User: Acidic side chains prefer to stay in water, while greasy ones prefer to be covered. How does a nanobody grip a site that mixes the two? The target is a polyhydroxyalkanoic acid synthase from Planctomycetota.

Target sequence: MPAFKTEVPHSLGKDAATQRLKDFLDRIAEHYKDQISHLEGDWDENVLTFSLTTYGFTITGKLTVEEDAARVEGQLPLAAVAFRGRIEQSIADELRQELERPA

Starting nanobody: QVQLVESGGGLVRPGGSLRLSCAASGSIIIFDEMGWYRQAPGKQRELVARITSGGSTEYADSVKGRFTISRDNAKNAVYLQMNSLKPEDTAVYYCNAKARSRSYSVYWGQGTQVTVSS

Predicted complex (target, then binder):
Amino acid sequence: MPAFKTEVPHSLGKDAATQRLKDFLDRIAEHYKDQISHLEGDWDENVLTFSLTTYGFTITGKLTVEEDAARVEGQLPLAAVAFRGRIEQSIADELRQELERPA
Amino acid sequence: QVQLVESGGGLVRPGGSLRLSCAASGSIIIFDEMGWYRQAPGKQRELVARITSGGSTEYADSVKGRFTISRDNAKNAVYLQMNSLKPEDTAVYYCNAKARSRSYSVYWGQGTQVTVSS
């Protein structure tokens, strides 16, 4: 399956950034509620594994929070490859928004 | 696979009542939150009411005093009693369920039409 990936830098450190991102999927679900029929994820330490269904397509991925960056990588169905760039940018924008939010 | 199935929608005159039901099939997870949203043509989907597994509720200002949400945790079901219906309540009503602990999930139903008209 086609891949997608993106990376957002931060200066919070792994533990603080992970804590800020605990609500990330809920924010995605709320912001894109008209477009998402299903969203799930599971946190294991600093790694979020997720699955998202939008417009009939299922997108899977993994968010890894490191000391200086948050990295997302995942898989798209072939039919959704035309949207890869928009998906990467949307994820990056939401991560940046949360990681740059005042405490 | 989890499915949320709504029922109870329909056509009703102003001042009437409807009761919406939604059950989650295919899941053994008790959701932390279940609720109802609605979407009128040309508008964004908006919260109507939500209820936690512990029974705490939240309502949109436009429905307070007229709508009551309840849930049955054993059946994984949520209900919306809609009284004193107005034409502006006309919309597709969507069931929503969320789990938020270590395993996050959110599901939406397909929607049920509520039409309030003379």

Model: It has to cover the nonpolar patches while finding partners for any charges it buries. Every structure and effect here is a prediction, with no binding measurements behind it. Numbering runs sequentially along each chain, rather than by an antibody scheme. The starting nanobody, our initial baseline, has no reliably predicted position on the target.

User: What does S53Y/S105Y do to the binder in the first round?

Model: The modelled interface deteriorates. Small serines in CDR2 and CDR3 become bulky aromatics, but neither design docks convincingly, so contacts cannot explain the decline.

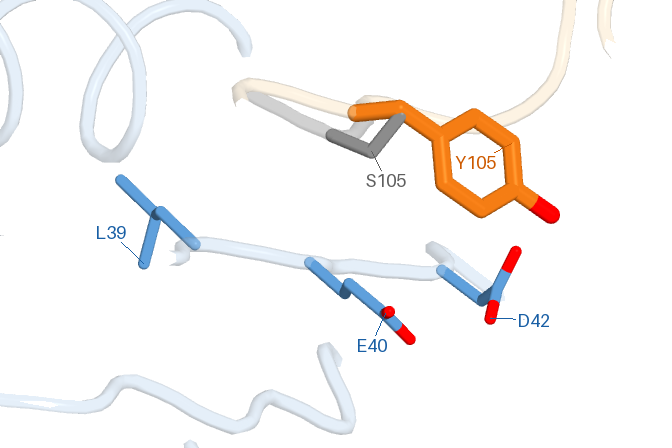
S105Y near target L39, E40 and D42, with the old side chain gray, the new one orange and target residues blue. Throughout, dashed lines are the polar contacts of just the one model drawn; the discussion ignores those that don't recur across predictions.

User: And K98H/R102G/Y104T, all in CDR3?

Model: This is expected to reduce affinity. The loop gives up two positive charges and an aromatic ring, though with the placement still uncertain, none can be tied to a target partner.

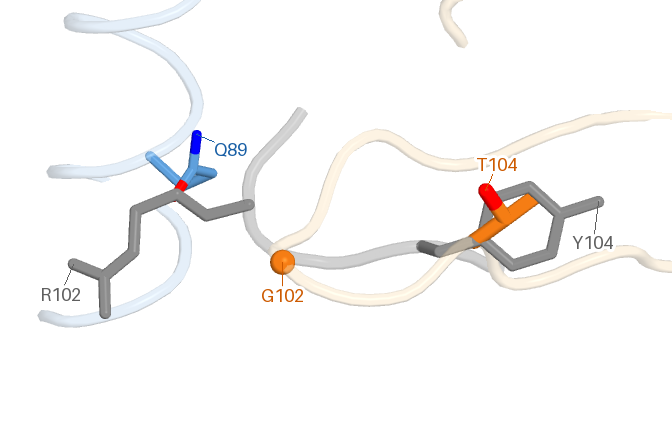
Y104T and R102G with target Q89, the old binder laid onto the new pose.

User: What about Y104W/V106L?

Model: The modelled interface deteriorates. Both CDR3 side chains grow and offer more nonpolar surface, yet no dependable binding mode emerges.

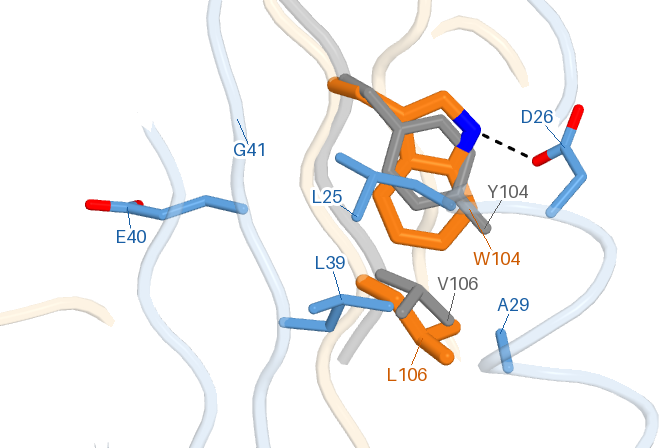
Y104W and V106L with target L25, D26, A29 and L39.

User: How does S103P/Y104N/S105H fare?

Model: It is expected to reduce affinity. Proline restricts the CDR3 backbone and asparagine replaces a large ring, but there are no trustworthy contacts to show whether either matters.

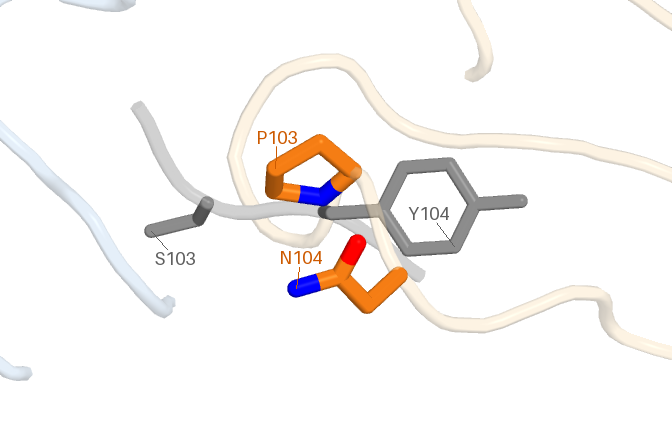
Y104N and S103P, the old binder laid onto the new pose, with no target residue close enough to draw.

User: What happens with R100Y/Y107K?

Model: Here the modelled interface deteriorates. In effect, a positive charge and a tyrosine trade places along CDR3. The docking remains unresolved, as does the cause.

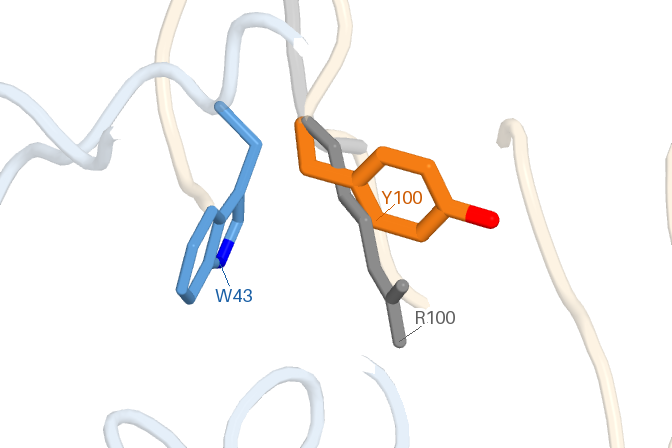
R100Y with target W43, the old binder laid onto the new pose.

User: And Y104W/S105L?

Model: The pair is expected to reduce affinity. A greasier CDR3 still finds no definite place on the target, and the starting sequence remains the baseline.

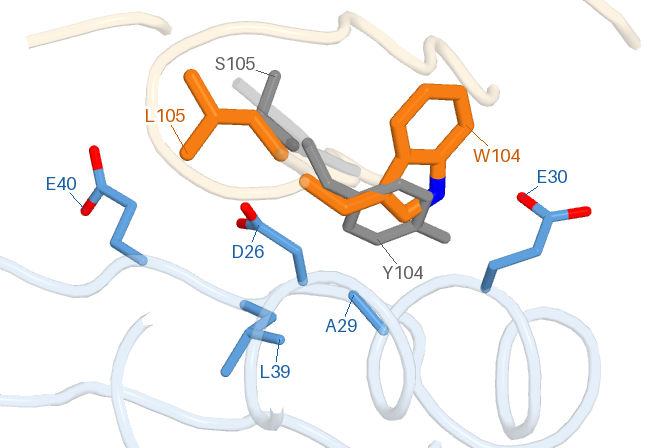
Y104W and S105L with target D26, A29, E30, L39 and E40.

User: What does K98R/R102H/V106Y do?

Model: The modelled interface improves, and this becomes the baseline. CDR3 now has a well-defined position. Binder R98 forms salt bridges with target D26 and E30, while H102 only grazes target D42.

Binder Y106 lies against A29 on the target's helix, I36 in a loop and L39 on a strand. It also hydrogen bonds to the backbone of A29, and its own backbone pairs with that of L39. A ring plausibly spans this nonpolar patch better than valine, and arginine's broad charged tip suits neighbouring acids, but the three changes share the credit.

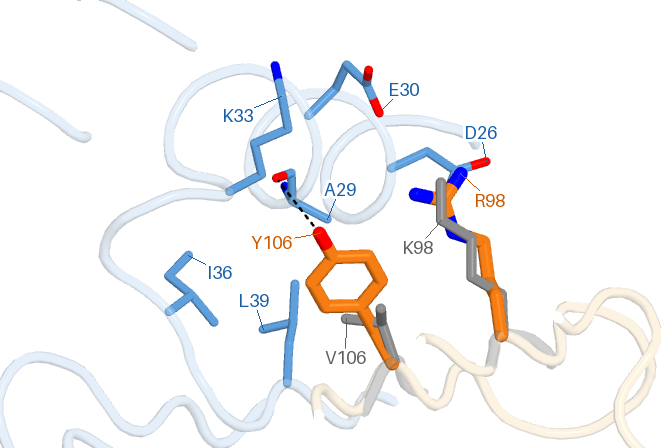
V106Y and K98R with target D26, A29, E30, I36 and L39.

User: From there, what about S53I/R98K/Y104F?

Model: The modelled interface deteriorates sharply, and the docking becomes uncertain. In the baseline, binder S53 has no consistent contact, but Y104 rests on target L25, D26, L39 and G41, hydrogen bonding to D26 and, backbone to backbone, to G41. Phenylalanine lacks its hydroxyl, and lysine offers fewer hydrogen bond donors than R98. Either difference could weaken the hold on D26.

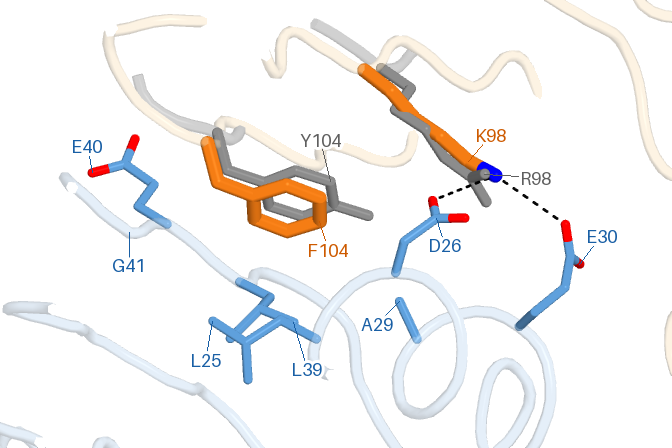
Y104F and R98K with target L25, D26, E30, L39 and G41.

User: And R100H/Y104N?

Model: A large reduction in affinity is expected, with no clear placement left. Binder R100 lies against target D26 in the baseline and forms a salt bridge with it, which a shorter, mostly neutral histidine is unlikely to reproduce. Asparagine also lacks the ring with which Y104 covers the target's leucines.

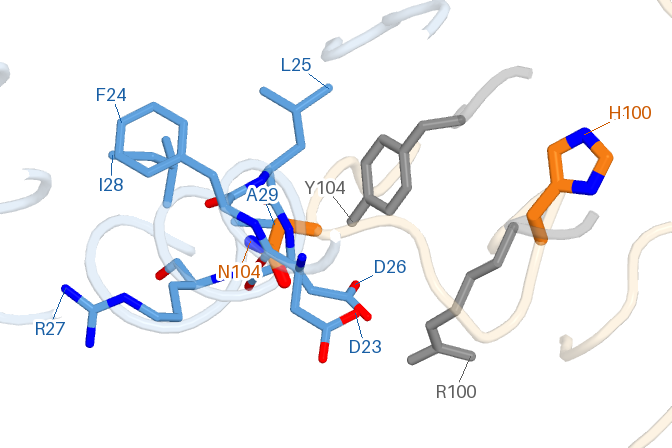
Y104N and R100H near target L25, D26 and A29, the variant laid onto the earlier design's pose.

User: How about R98Y/S105F?

Model: The modelled interface deteriorates greatly and loses its defined arrangement. Tyrosine cannot supply the charge that binder R98 presents to target D26 and E30. Binder S105 only brushes target L39 and E40, and whether phenylalanine fits there cannot be judged separately.

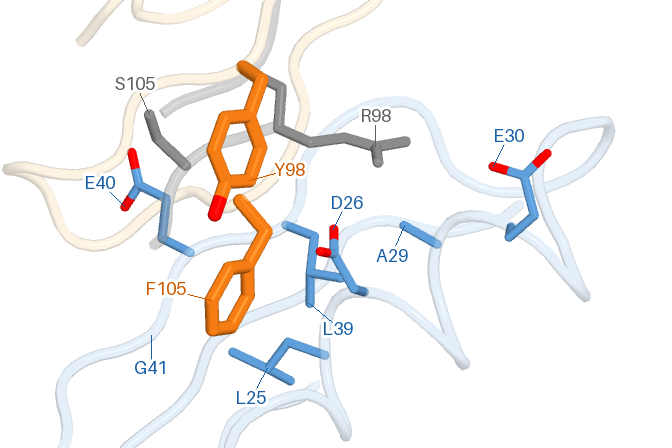
R98Y and S105F near target D26, E30, L39 and E40, the variant laid onto the earlier design's pose.

User: What comes of S103T/Y106T/Y107L?

Model: These changes are expected to reduce affinity substantially, and the binder no longer settles convincingly. All three original residues touch the target: S103 hydrogen bonds to D42, Y106 covers the nonpolar patch, and Y107 leans on H38 and E40, hydrogen bonding to the latter. Threonine may be too small at 106, though the other changes could contribute.

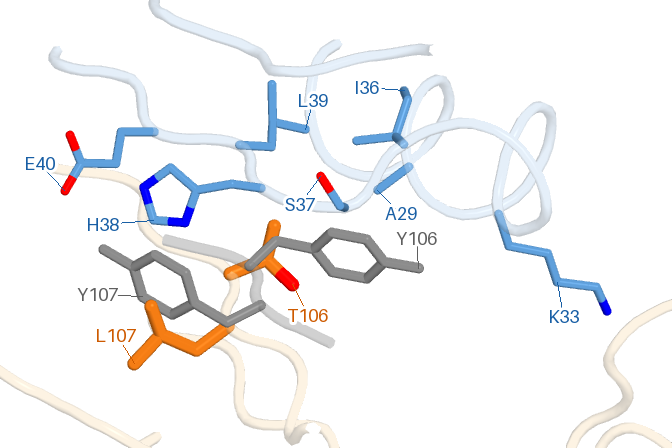
Y106T and Y107L with target A29, I36, H38, L39 and E40.

User: And H102S/Y107G?

Model: The modelled interface improves, giving a new baseline. Binder S102 grazes target D42 just as histidine does. G107 gives up tyrosine's packing and hydrogen bond and only skims target S37 and H38, while the binder's framework residue Q1 now rests against H38. Removing the ring may make room for Q1, but the contacts don't clearly explain the gain, and neither change is isolated.

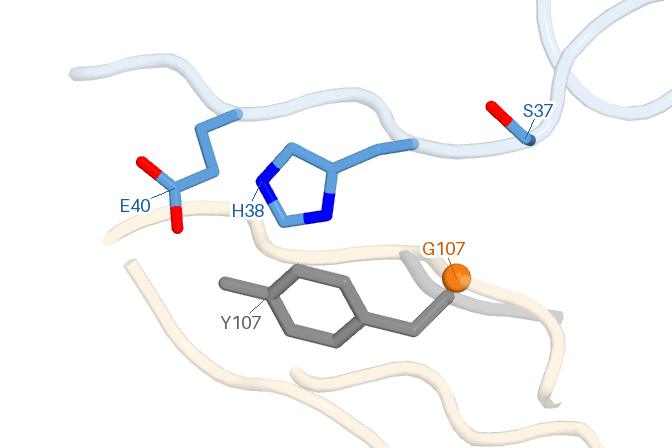
Y107G with target S37, H38 and E40.

User: What does R100Y/S105N do?

Model: It is expected to reduce affinity markedly, leaving the docking in doubt. Removing binder R100 takes away a salt bridge to target D26, a plausible cause given that histidine here also accompanies a decline. Asparagine replaces a serine with only glancing contacts to target H38, L39 and E40, so its share is unclear.

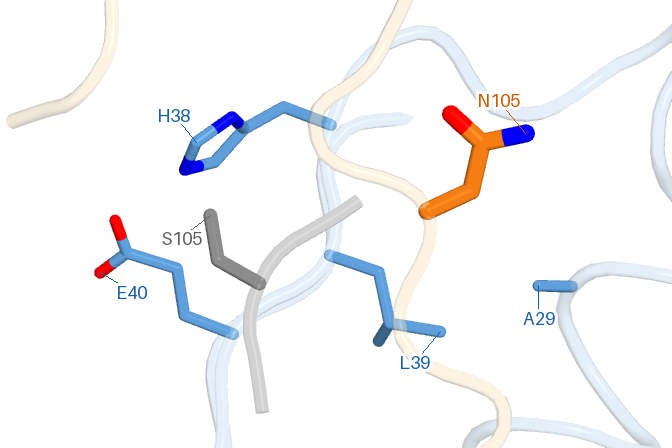
S105N near target H38, L39 and E40, the variant laid onto the earlier design's pose.

User: And R98K/G107Y?

Model: The modelled interface deteriorates severely, with no reliable placement. In the baseline, binder R98 both lies against target D26 and pairs with its charge. Lysine keeps the charge but lacks the flat guanidinium group, which may matter. Tyrosine also returns bulk beside target H38, so the effects are entangled.

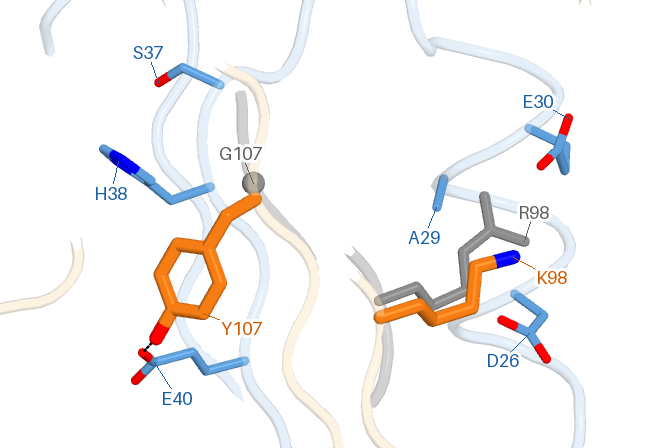
R98K and G107Y with target D26, E30, S37, H38 and E40.

User: What about Y104K/Y106F?

Model: Expect a large reduction in affinity; the predicted docking turns uncertain. Lysine at binder 104 might complement target D26, but it is a poor substitute for a ring over L25 and L39. Phenylalanine keeps a ring at 106, where tyrosine's side chain in this baseline only packs, so 104 seems the likelier cause.

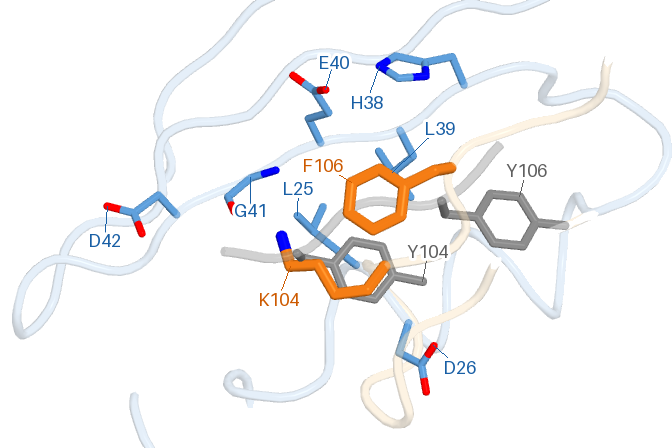
Y104K and Y106F near target L25, D26, L39 and G41, the variant laid onto the earlier design's pose.

User: How does Y104L/G107I turn out?

Model: The modelled interface deteriorates steeply and is no longer well defined. Leucine is greasy enough for the target's leucines, but cannot replace binder Y104's hydrogen bond to target D26. Isoleucine might also crowd the spot beside target S37 and H38.

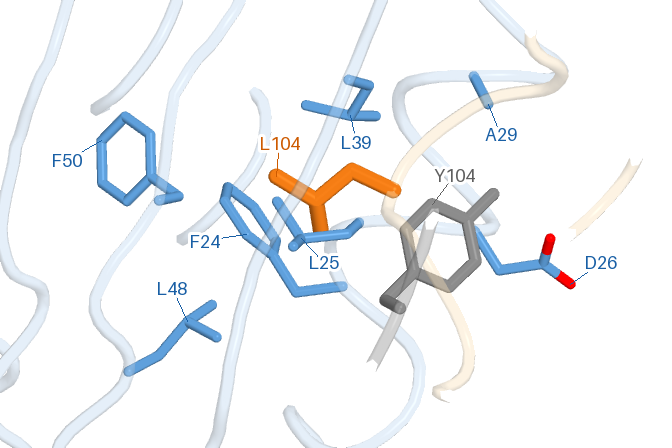
Y104L near target L25, D26, A29 and L39, the variant laid onto the earlier design's pose.

User: And S105V/Y106W?

Model: This pair is expected to enhance affinity greatly, and it becomes the baseline. Binder V105 packs against target E40, which serine only brushes. W106 keeps the contacts with target A29, I36 and L39, including the backbone pairing, and also reaches K33. Binder R98 no longer packs on target D26 but retains the salt bridge.

The larger indole probably covers the patch more fully, while valine favors the extended backbone needed alongside a strand. Both may contribute.

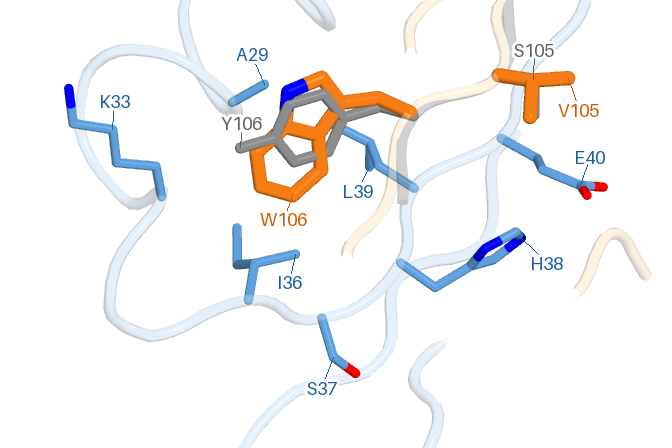
Y106W and S105V with target A29, K33, I36, L39 and E40.

User: What happens with V105S/G107Y?

Model: The modelled interface deteriorates considerably, although the binder stays docked. Binder S105 returns to light contact with target L39 and E40. Y107 packs on target H38 and E40 and hydrogen bonds to E40, while binder Q1 loses its contact with H38. Elsewhere, binder R45 gains a salt bridge to target D34, and Y104 packs on target G41.

Those gains evidently don't compensate. Since W106 is still present, the result suggests that V105, G107 or both matter in their own right.

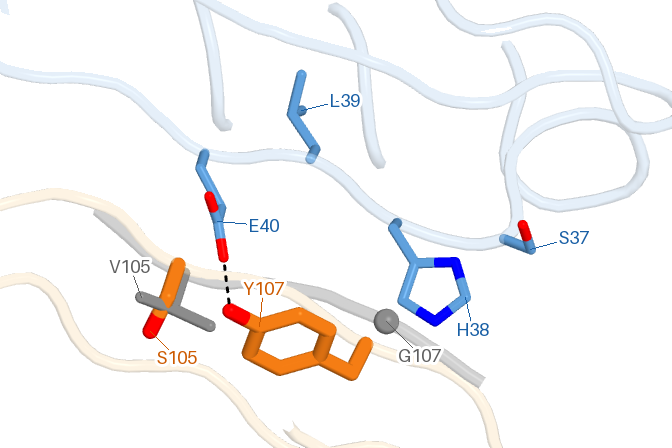
G107Y and V105S with target S37, H38, L39 and E40.

User: And R98D/S102F/G107D?

Model: These are expected to reduce affinity heavily, and no dependable placement remains. Aspartate at binder 98 replaces the partner of target D26 with a like charge, and D107 adds another acid near an acidic surface, so repulsion is a reasonable inference. Phenylalanine's effect at 102, where serine scarcely meets target D42, is unknown.

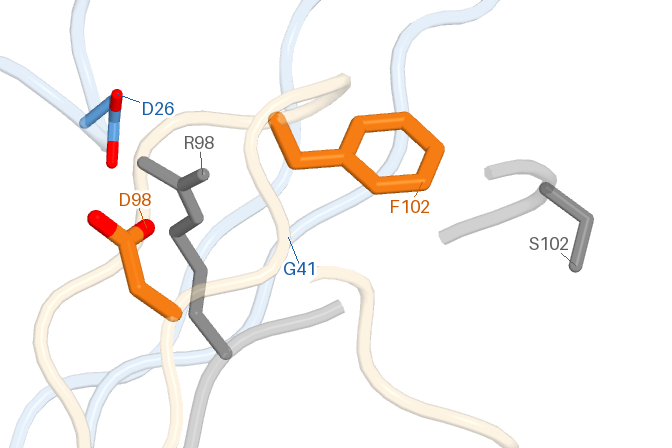
S102F and R98D near target D26 and G41, the variant laid onto the earlier design's pose.

User: Which design comes out best overall?

Model: The baseline established by S105V/Y106W. Relative to the start it carries K98R/R102S/S105V/V106W/Y107G, and its modelled interface is greatly improved and confidently placed.

Final nanobody: QVQLVESGGGLVRPGGSLRLSCAASGSIIIFDEMGWYRQAPGKQRELVARITSGGSTEYADSVKGRFTISRDNAKNAVYLQMNSLKPEDTAVYYCNARARSSSYVWGWGQGTQVTVSS

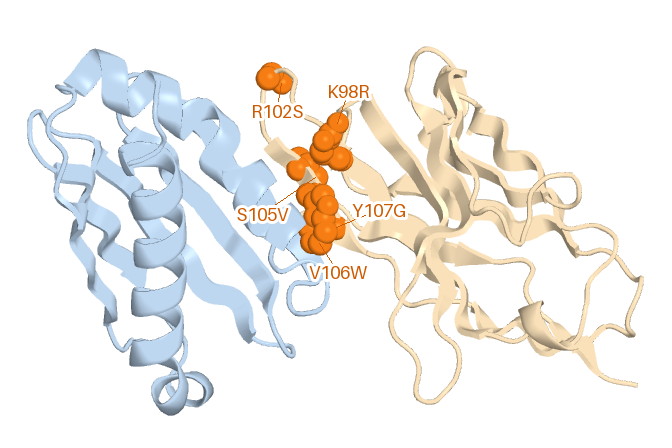
The whole final complex, with the target pale blue, the binder pale orange and side chains that differ from the start as orange spheres.

User: So what does this target want from a binder?

Model: The predictions favor an extended CDR3 running along the target's strand, with backbone hydrogen bonds from binder 104 to G41, 106 to L39 and framework W108 to S37. Binder W108 also hydrogen bonds to the backbone of target K33 and I36, while Q1 and V2 meet target H38 and E40.

On that frame, they favor arginines at binder 98 and 100 for target D26, and tyrosine at 104 to cover target L25 and L39 while also hydrogen bonding to D26. Position 106 suits a large aromatic, with tryptophan lying across target A29, K33, I36 and L39. The favored supporting residues are serine at 103 for target D42, valine at 105 against target E40, and small side chains at 102 and 107.

They disfavor replacing either arginine, even with lysine at 98, as well as replacing Y104, shrinking 106, restoring bulk at 107 or adding acids to the loop. Every round combines changes, so these preferences are firmer as a pattern than for any single position.